The target is the tRNA/rRNA methyltransferase SpoU type domain-containing protein from Candidatus Moranbacteria.

Target sequence: MGSKRSVVLVAHDIRSAHNVGAFFRTANGAGVEKIYLSGYTPTPSAKKHFLSPAEKALRKTALGAEESVPWEKHEAVLPLLAELKARGYMLVALEQSEGSVDYRTALPAEKIALLVGNEVEGVPQEALRTCDMILEIPMRGNKNSLNVSVAAGIALYQITGTIGDDENKHEK

Starting minibinder sequence: SFRERKAAIQSQINQLADFAQREAGKRGSNRAAIAKALAEIVPLEEKLSRVFEEERAWRAAGGHHDQ

Predicted structure:
Amino acid sequence: MGSKRSVVLVAHDIRSAHNVGAFFRTANGAGVEKIYLSGYTPTPSAKKHFLSPAEKALRKTALGAEESVPWEKHEAVLPLLAELKARGYMLVALEQSEGSVDYRTALPAEKIALLVGNEVEGVPQEALRTCDMILEIPMRGNKNSLNVSVAAGIALYQITGTIGDDENKHEK
Amino acid sequence: SFRERKAAIQSQINQLADFAQREAGKRGSNRAAIAKALAEIVPLEEKLSRVFEEERAWRAAGGHHDQ
Repeated sequence: MGSKRSVVLVAHDIRSAHNVGAFFRTANGAGVEKIYLSGYTPTPSAKKHFLSPAEKALRKTALGAEESVPWEKHEAVLPLLAELKARGYMLVALEQSEGSVDYRTALPAEKIALLVGNEVEGVPQEALRTCDMILEIPMRGNKNSLNVSVAAGIALYQITGTIGDDENKHEK
Repeated sequence: SFRERKAAIQSQINQLADFAQREAGKRGSNRAAIAKALAEIVPLEEKLSRVFEEERAWRAAGGHHDQ
């Protein structure tokens, strides 16, 4: 395998097409290799005309990133997660859940699949149980949480190592 | 007041998030600026948590909602 970390995003049952567009922009900026859109999550349209309101919102917010970042649609999340694990991905959920650890916790893997879930209900328990680790971003101590696309950005930039490198010697 | 403190911190968080999203949408976006803005949100969320914790403790000691 290469020396660089491989990161993919799994977005399951995301309601908002606006959030999906933001996922594409964030993924493009952070160097995420691929996005998996599972369940009810809105997907980019190949249509040239007669876009639904959701398709328009996604296109408007993604601003072309949906053409730069590879993506796939999957109907069910559990078979997808099993496949990613079989391909050697460490499965990591982003969720305020029992057993979660701070999002800055080191991930000892070269291949990481980050899982985010529904804006209201979060990641289903069945999916959480398949994950190797659950990360959380420090919050107010209740469910009044950060927007899922912003939370994903914080976690992805941390995981990909594009957030501030303390070793300035290497930047010459 | 606690409400004013929470609102001010939330506004700062929103401004950083909005900046990061706008910058990420540009051709040739500034990755370092995006990463910096996102990283600055985390200590603000921690600060906001502390305000909520302070408010809870104040109410438990018999305080009213206006502090």

Nothing here is measured in a lab: every structure and every effect is a computed prediction.

Round 1 makes the edit Q21D in the binder's first helix. Predicted affinity for the target decreases. In the parent, meaning the best design so far, Q21 rests against target A22, makes a backbone hydrogen bond with target R25 and hydrogen bonds to target T26. The variant cannot be placed on the target with confidence. Aspartate is shorter than glutamine and charged, so it may fail to reach the same partners while costing more to remove from water.

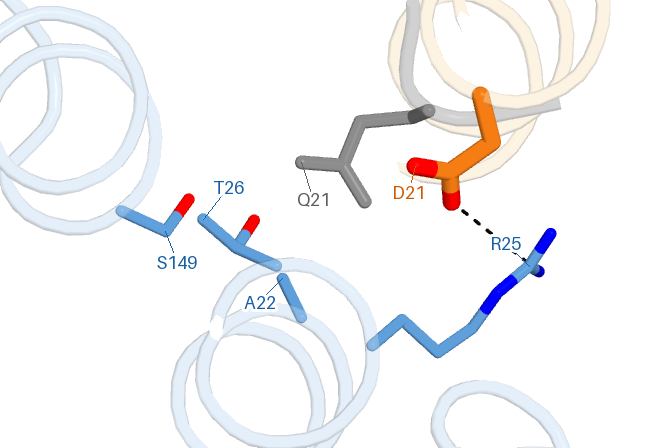
Q21D beside target A22, R25, T26 and S149, with the old side chain gray, the new one orange and target residues blue. The close-ups each come from a single predicted structure, whose polar contacts are dashed; only those that persist from model to model count as bonds in the text.

Round 2 tries G25D, one turn further along. The variant's affinity is estimated to be lower than the parent's. Binder G25 only grazes target R25, and no reliable complex emerges with D25. An acid near an arginine might look attractive, but there may be too little room here for a side chain.

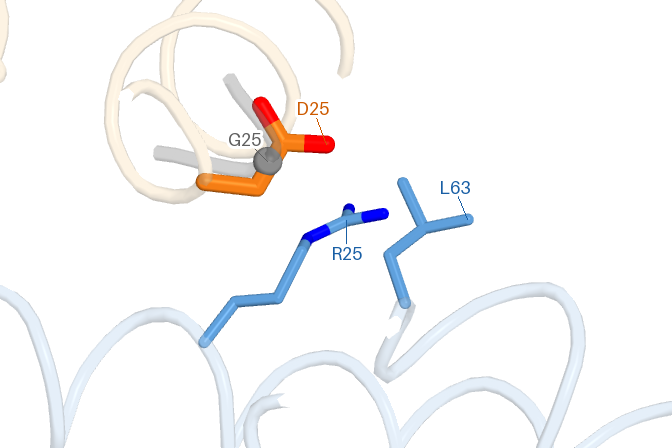
G25D with target R25 and L63.

Round 3 combines A35E/L38N/S49I/F52W in the binder's second helix. The variant is predicted to associate less readily than the parent. Before the edits, binder A35 lies against target Y157 and I163, and L38 against target G153, I154 and Y157. Binder S49 hydrogen bonds to the target R140 backbone, while F52 has no lasting contact. The variant's placement is uncertain. Putting polar groups on a hydrophobic patch is a plausible cause, though the four edits cannot be separated.

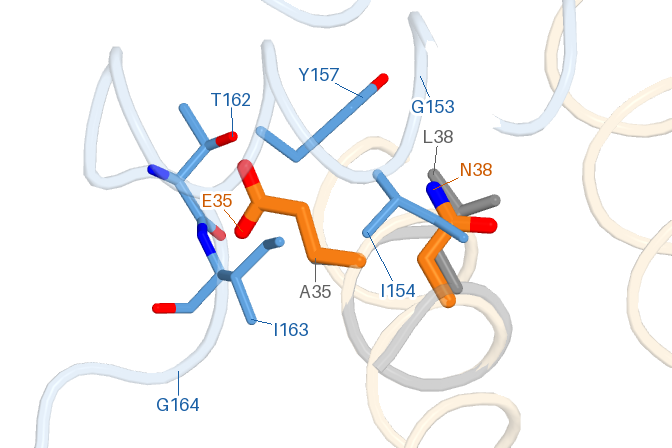
L38N and A35E overlaid on the parent's pose, near target G153, I154, Y157 and I163.

Round 4 tests L38Y. With this edit built in, the binder is expected to be a far tighter partner. Y38 keeps leucine's contacts with target G153, I154 and Y157 and extends to V150. Since target G153 has no side chain, it probably leaves a hollow in the helix surface that the broad ring fills better. Elsewhere, binder Q21 trades its hydrogen bond with target T26 for one with S149, binder A24 gains a backbone hydrogen bond with target N28, and binder R31 gains one to the target T160 backbone. This variant replaces the starting design as the parent.

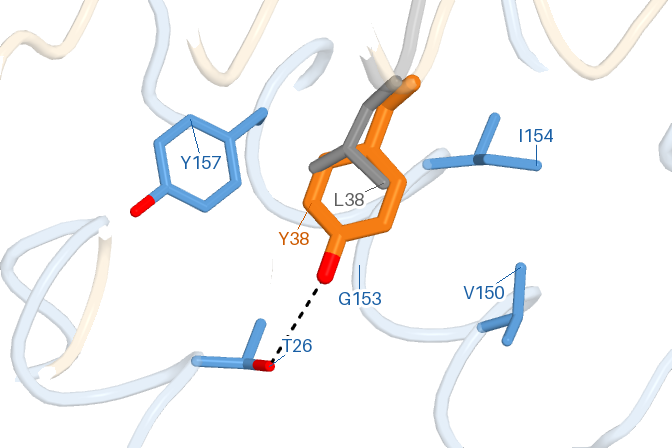
L38Y among target T26, V150, G153, I154 and Y157.

Round 5 makes V42W, one turn along the second helix. Computed affinity falls sharply. Binder V42 nestles among target Y103, I137, P138 and I154, whereas the tryptophan variant finds no dependable fit. Valine appears to fill this hydrophobic pocket already, leaving no space for an indole ring.

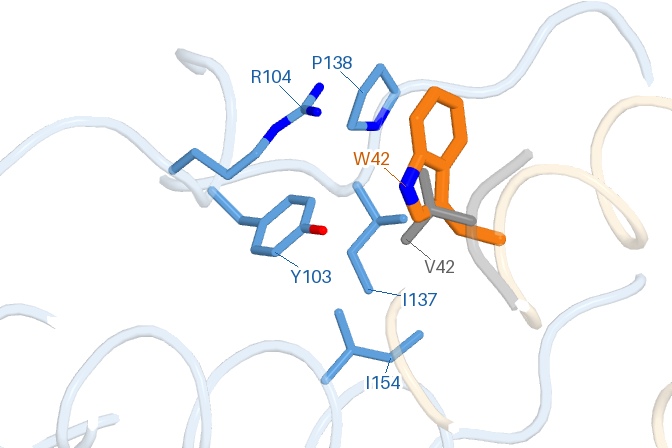
V42W with target Y103, I137, P138 and I154.

Round 6 combines Q21E/I34S/A35M/S49T. Affinity is estimated to be far below the parent's, yet most contacts survive. Binder E21 keeps the bonds to target R25 and S149, S34 still meets target Y157, and M35 adds target G161. Binder T49 gives up target N142 but bonds to the backbone of M139 and R140, and binder R31 stops leaning on target A30. These changes do not readily explain so large a drop. A partly buried charge at 21 or less hydrophobic cover at 34 could contribute, but neither is tested alone.

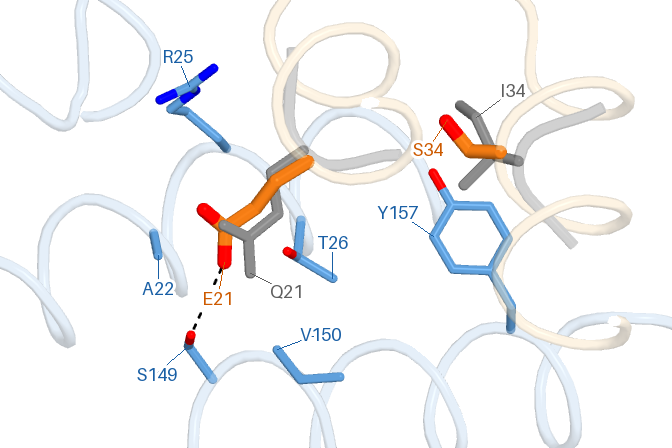
Q21E and I34S with target R25, T26, S149 and Y157.

Round 7 tries R31N, near the start of the second helix. The variant is modelled as engaging the target less readily than the parent. Binder R31 touches target A30 and hydrogen bonds to the backbones of A30 and T160 and to the T160 side chain. N31 instead bonds to the target G29 backbone and to Y157, which it also lies against, while binder Q21 adds a bond to the target S149 backbone. The new bonds apparently do not make up for arginine's long reach between the two target helices.

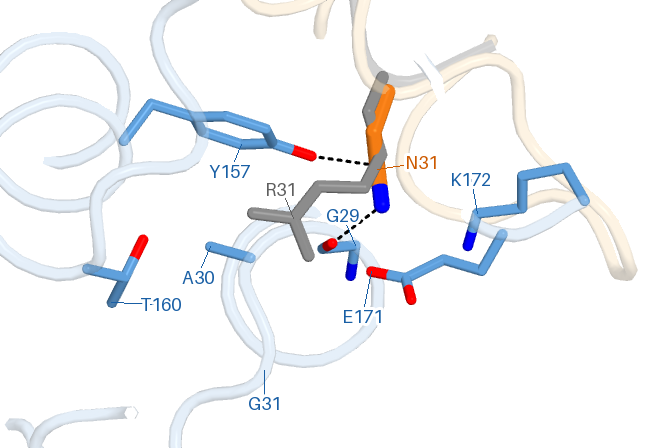
R31N with target G29, A30, Y157 and T160.

Round 8 reverses a charge with E46K. The target is predicted to find this binder an essentially unchanged partner. Binder E46 only brushes target P138. K46 sits against that proline but also comes near the positive charge of target R104. The added contact and the repulsion may cancel, or charge may matter little here. The parent stays.

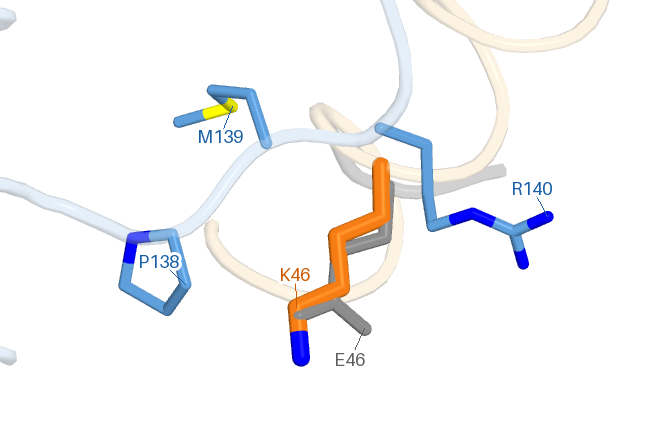
E46K beside target P138, M139 and R140.

Round 9 combines G25Y/Y38N/S49N/R56P. Predicted affinity decreases greatly. In the parent, G25 skims target R25 and N28, Y38 covers the target helix from V150 to Y157, S49 touches target R140 and N142, and R56 has no steady partner. The variant has no trustworthy bound arrangement. Losing the ring at 38, crowding position 25 and putting proline into a helix could each do harm, and this round cannot apportion the effect.

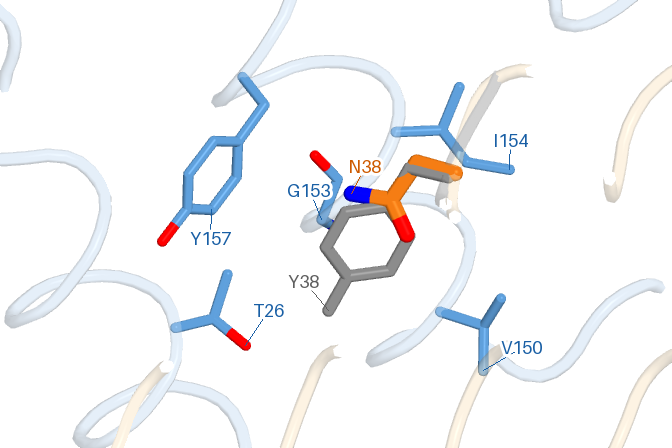
Y38N overlaid on the parent's pose, with target V150, G153, I154 and Y157.

Round 10 tests Y38I. The variant's affinity is estimated to be much lower than the parent's. The ring that spans target V150, G153, I154 and Y157 is gone, and the prediction no longer settles on a complex. Hydrophobicity alone seems insufficient, as a short, beta-branched side chain probably cannot cover the same surface.

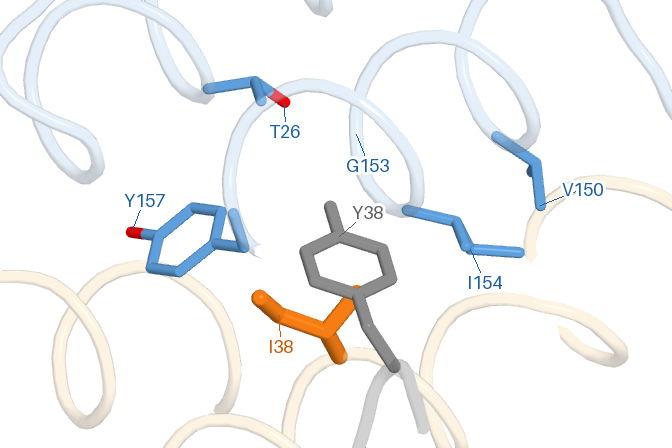
Y38I with target T26, V150, G153, I154 and Y157.

Round 11 makes E45N, midway along the second helix. The variant is predicted to associate far more readily than the parent. Binder E45 lies against target M139 and L146, and N45 keeps only L146. Binder R31 also loses its packing with target A30, as does Y38 with target V150, so the contacts do not explain the gain. One inference is that a small neutral amide is easier to bury beside hydrophobic residues than a carboxylate. The parent now carries L38Y/E45N.

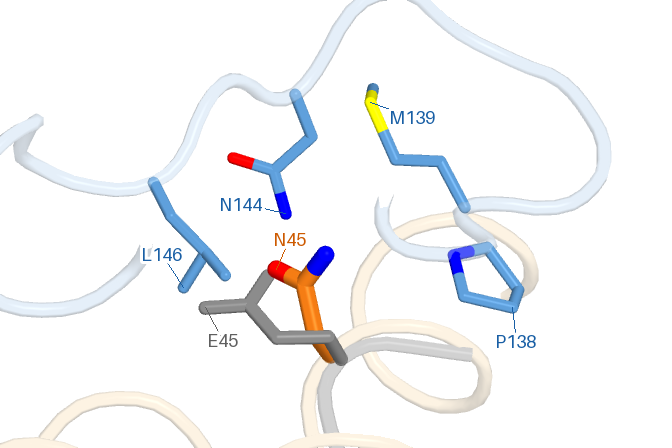
E45N with target P138, M139, N144 and L146.

Round 12 tries A32E. With this edit, the binder is expected to hold the target about as tightly as before. Neither residue makes a lasting target contact, which suggests that this spot on the second helix faces solvent. The parent is unchanged.

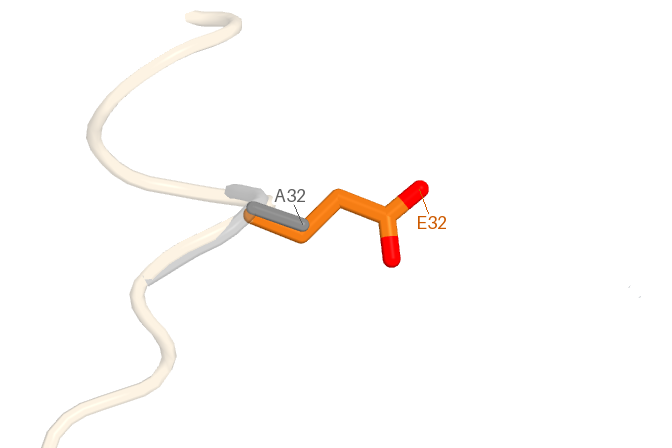
A32E, with no target residue near enough to draw.

Round 13 combines A32E/I34V/E46L/R50W. Predicted affinity increases. Binder E32 remains out of contact, and V34 meets target Y157 as isoleucine does. Binder L46 lies against target M139 in place of glutamate's contact with P138, and W50 rests on target R140, which R50 hardly reaches. Binder K26 gains a backbone hydrogen bond with target N28, while Y38 bonds to target T26 and regains V150. Leucine suits a methionine neighbour, and tryptophan offers arginine a flat face instead of a like charge, so both may help. No single edit can be credited, though A32E alone is neutral. All four pass into the new parent.

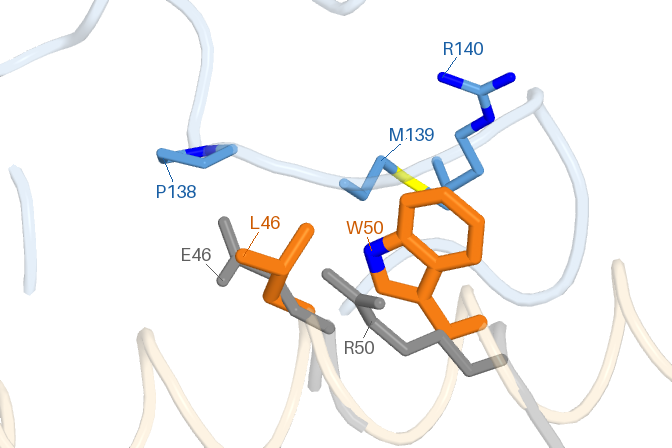
E46L and R50W with target P138, M139 and R140.

Round 14 tests E53D, further along the second helix. Affinity is estimated to be close to the parent's. Both acids touch target R140, and D53 also forms a salt bridge with it. That pair may be exposed to water, where salt bridges often add little. The edit is not kept.

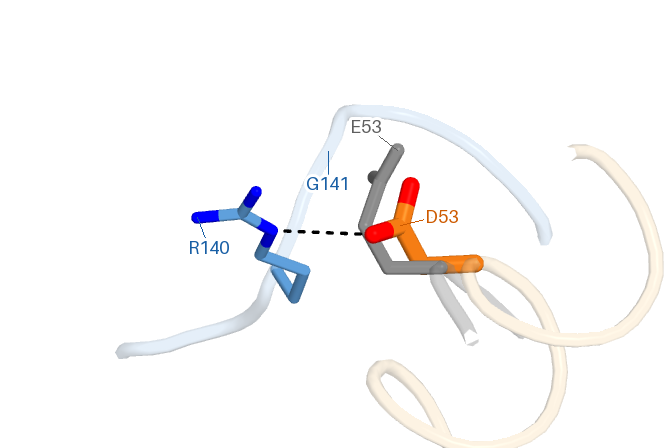
E53D beside target R140 and G141.

Round 15 combines Q21R/R31P/W50R/W58Y. The variant is computed to associate far less readily than the parent. In the parent, Q21 bonds to target R25 and S149, R31 bonds to target Y157 and T160, W50 covers target R140, and W58 has no stable contact. The variant cannot be positioned reliably. Proline cannot supply arginine's hydrogen bonds, and the new arginines would lie near target R25 and R140, so several causes are possible.

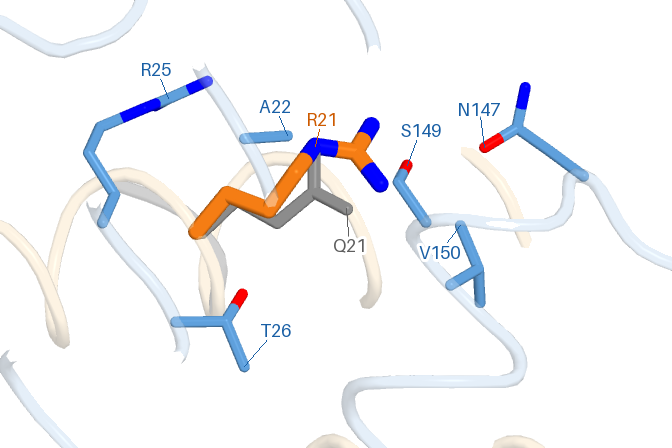
Q21R overlaid on the parent's pose, with target A22, R25, T26 and S149.

Round 16 combines V34M/A35L/Y38Q/E53D. These edits are predicted to make the binder a much looser partner. Binder V34, A35 and Y38 all converge on target Y157, while E53 touches target R140. The variant yields no convincing complex. Because E53D alone is neutral, the cause probably lies among the other three edits, which remove the aromatic ring and enlarge its neighbours. The parent stands.

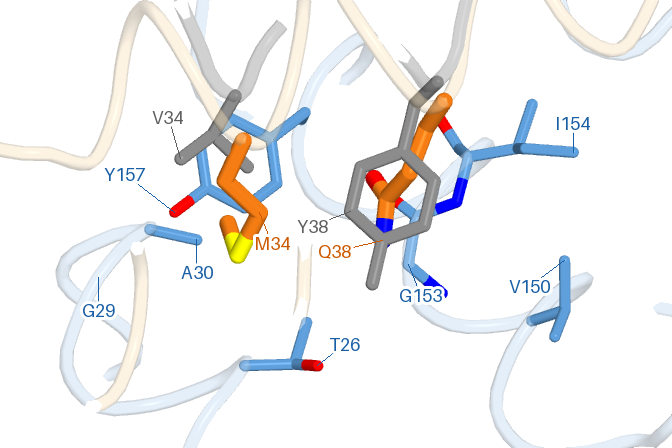
Y38Q and V34M overlaid on the parent's pose, with target T26, V150, G153, I154 and Y157.

The best design of the series is the round 13 variant, which carries A32E/I34V/L38Y/E45N/E46L/R50W. It is predicted to bind far better than the start, and its interface is modelled with confidence.

Final sequence: SFRERKAAIQSQINQLADFAQREAGKRGSNREAVAKAYAEIVPLNLKLSWVFEEERAWRAAGGHHDQ

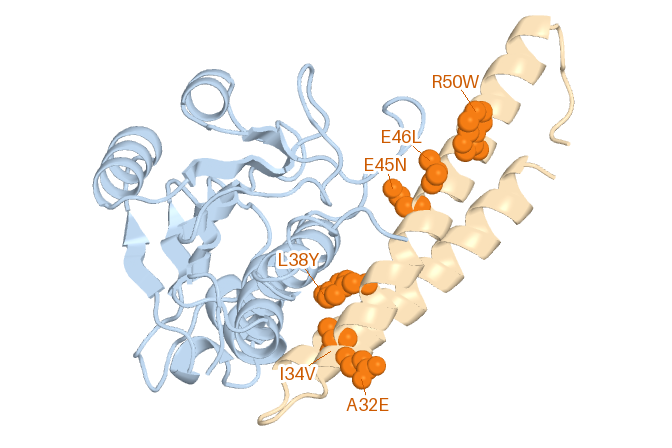
The whole final complex, with the target pale blue, the binder pale orange and side chains that differ from the start as orange spheres.

The predictions favor a binder that lays a closely fitted hydrophobic face on the target helix bearing V150, G153, I154 and Y157. Its centre is tyrosine at binder position 38, which covers all four residues and hydrogen bonds to target T26. Modest aliphatic side chains surround it: binder V34 and A35 on target Y157, A17 on target V150, I41 on target V150 and I154, and V42 in the pocket by target Y103. At one end, the predictions prefer glutamine at binder position 21 and arginine at 31 for their hydrogen bonds, and glycine over aspartate at 25.

Toward the target's loop, they favor neutral asparagine at binder position 45, which in the final design touches target L146 and bonds to the P138 backbone. Binder S49 bonds to the target R140 backbone, and binder L46 and W50 cover target M139 and R140, although these last two are supported only as part of a group. The changes to avoid are a shorter, non-aromatic residue at binder position 38, a bulky ring at 42, a short side chain at 31, and acids at 21, 25 or 45. Changing the charge at 32 or 46, or adding a salt bridge at 53, makes little predicted difference by itself.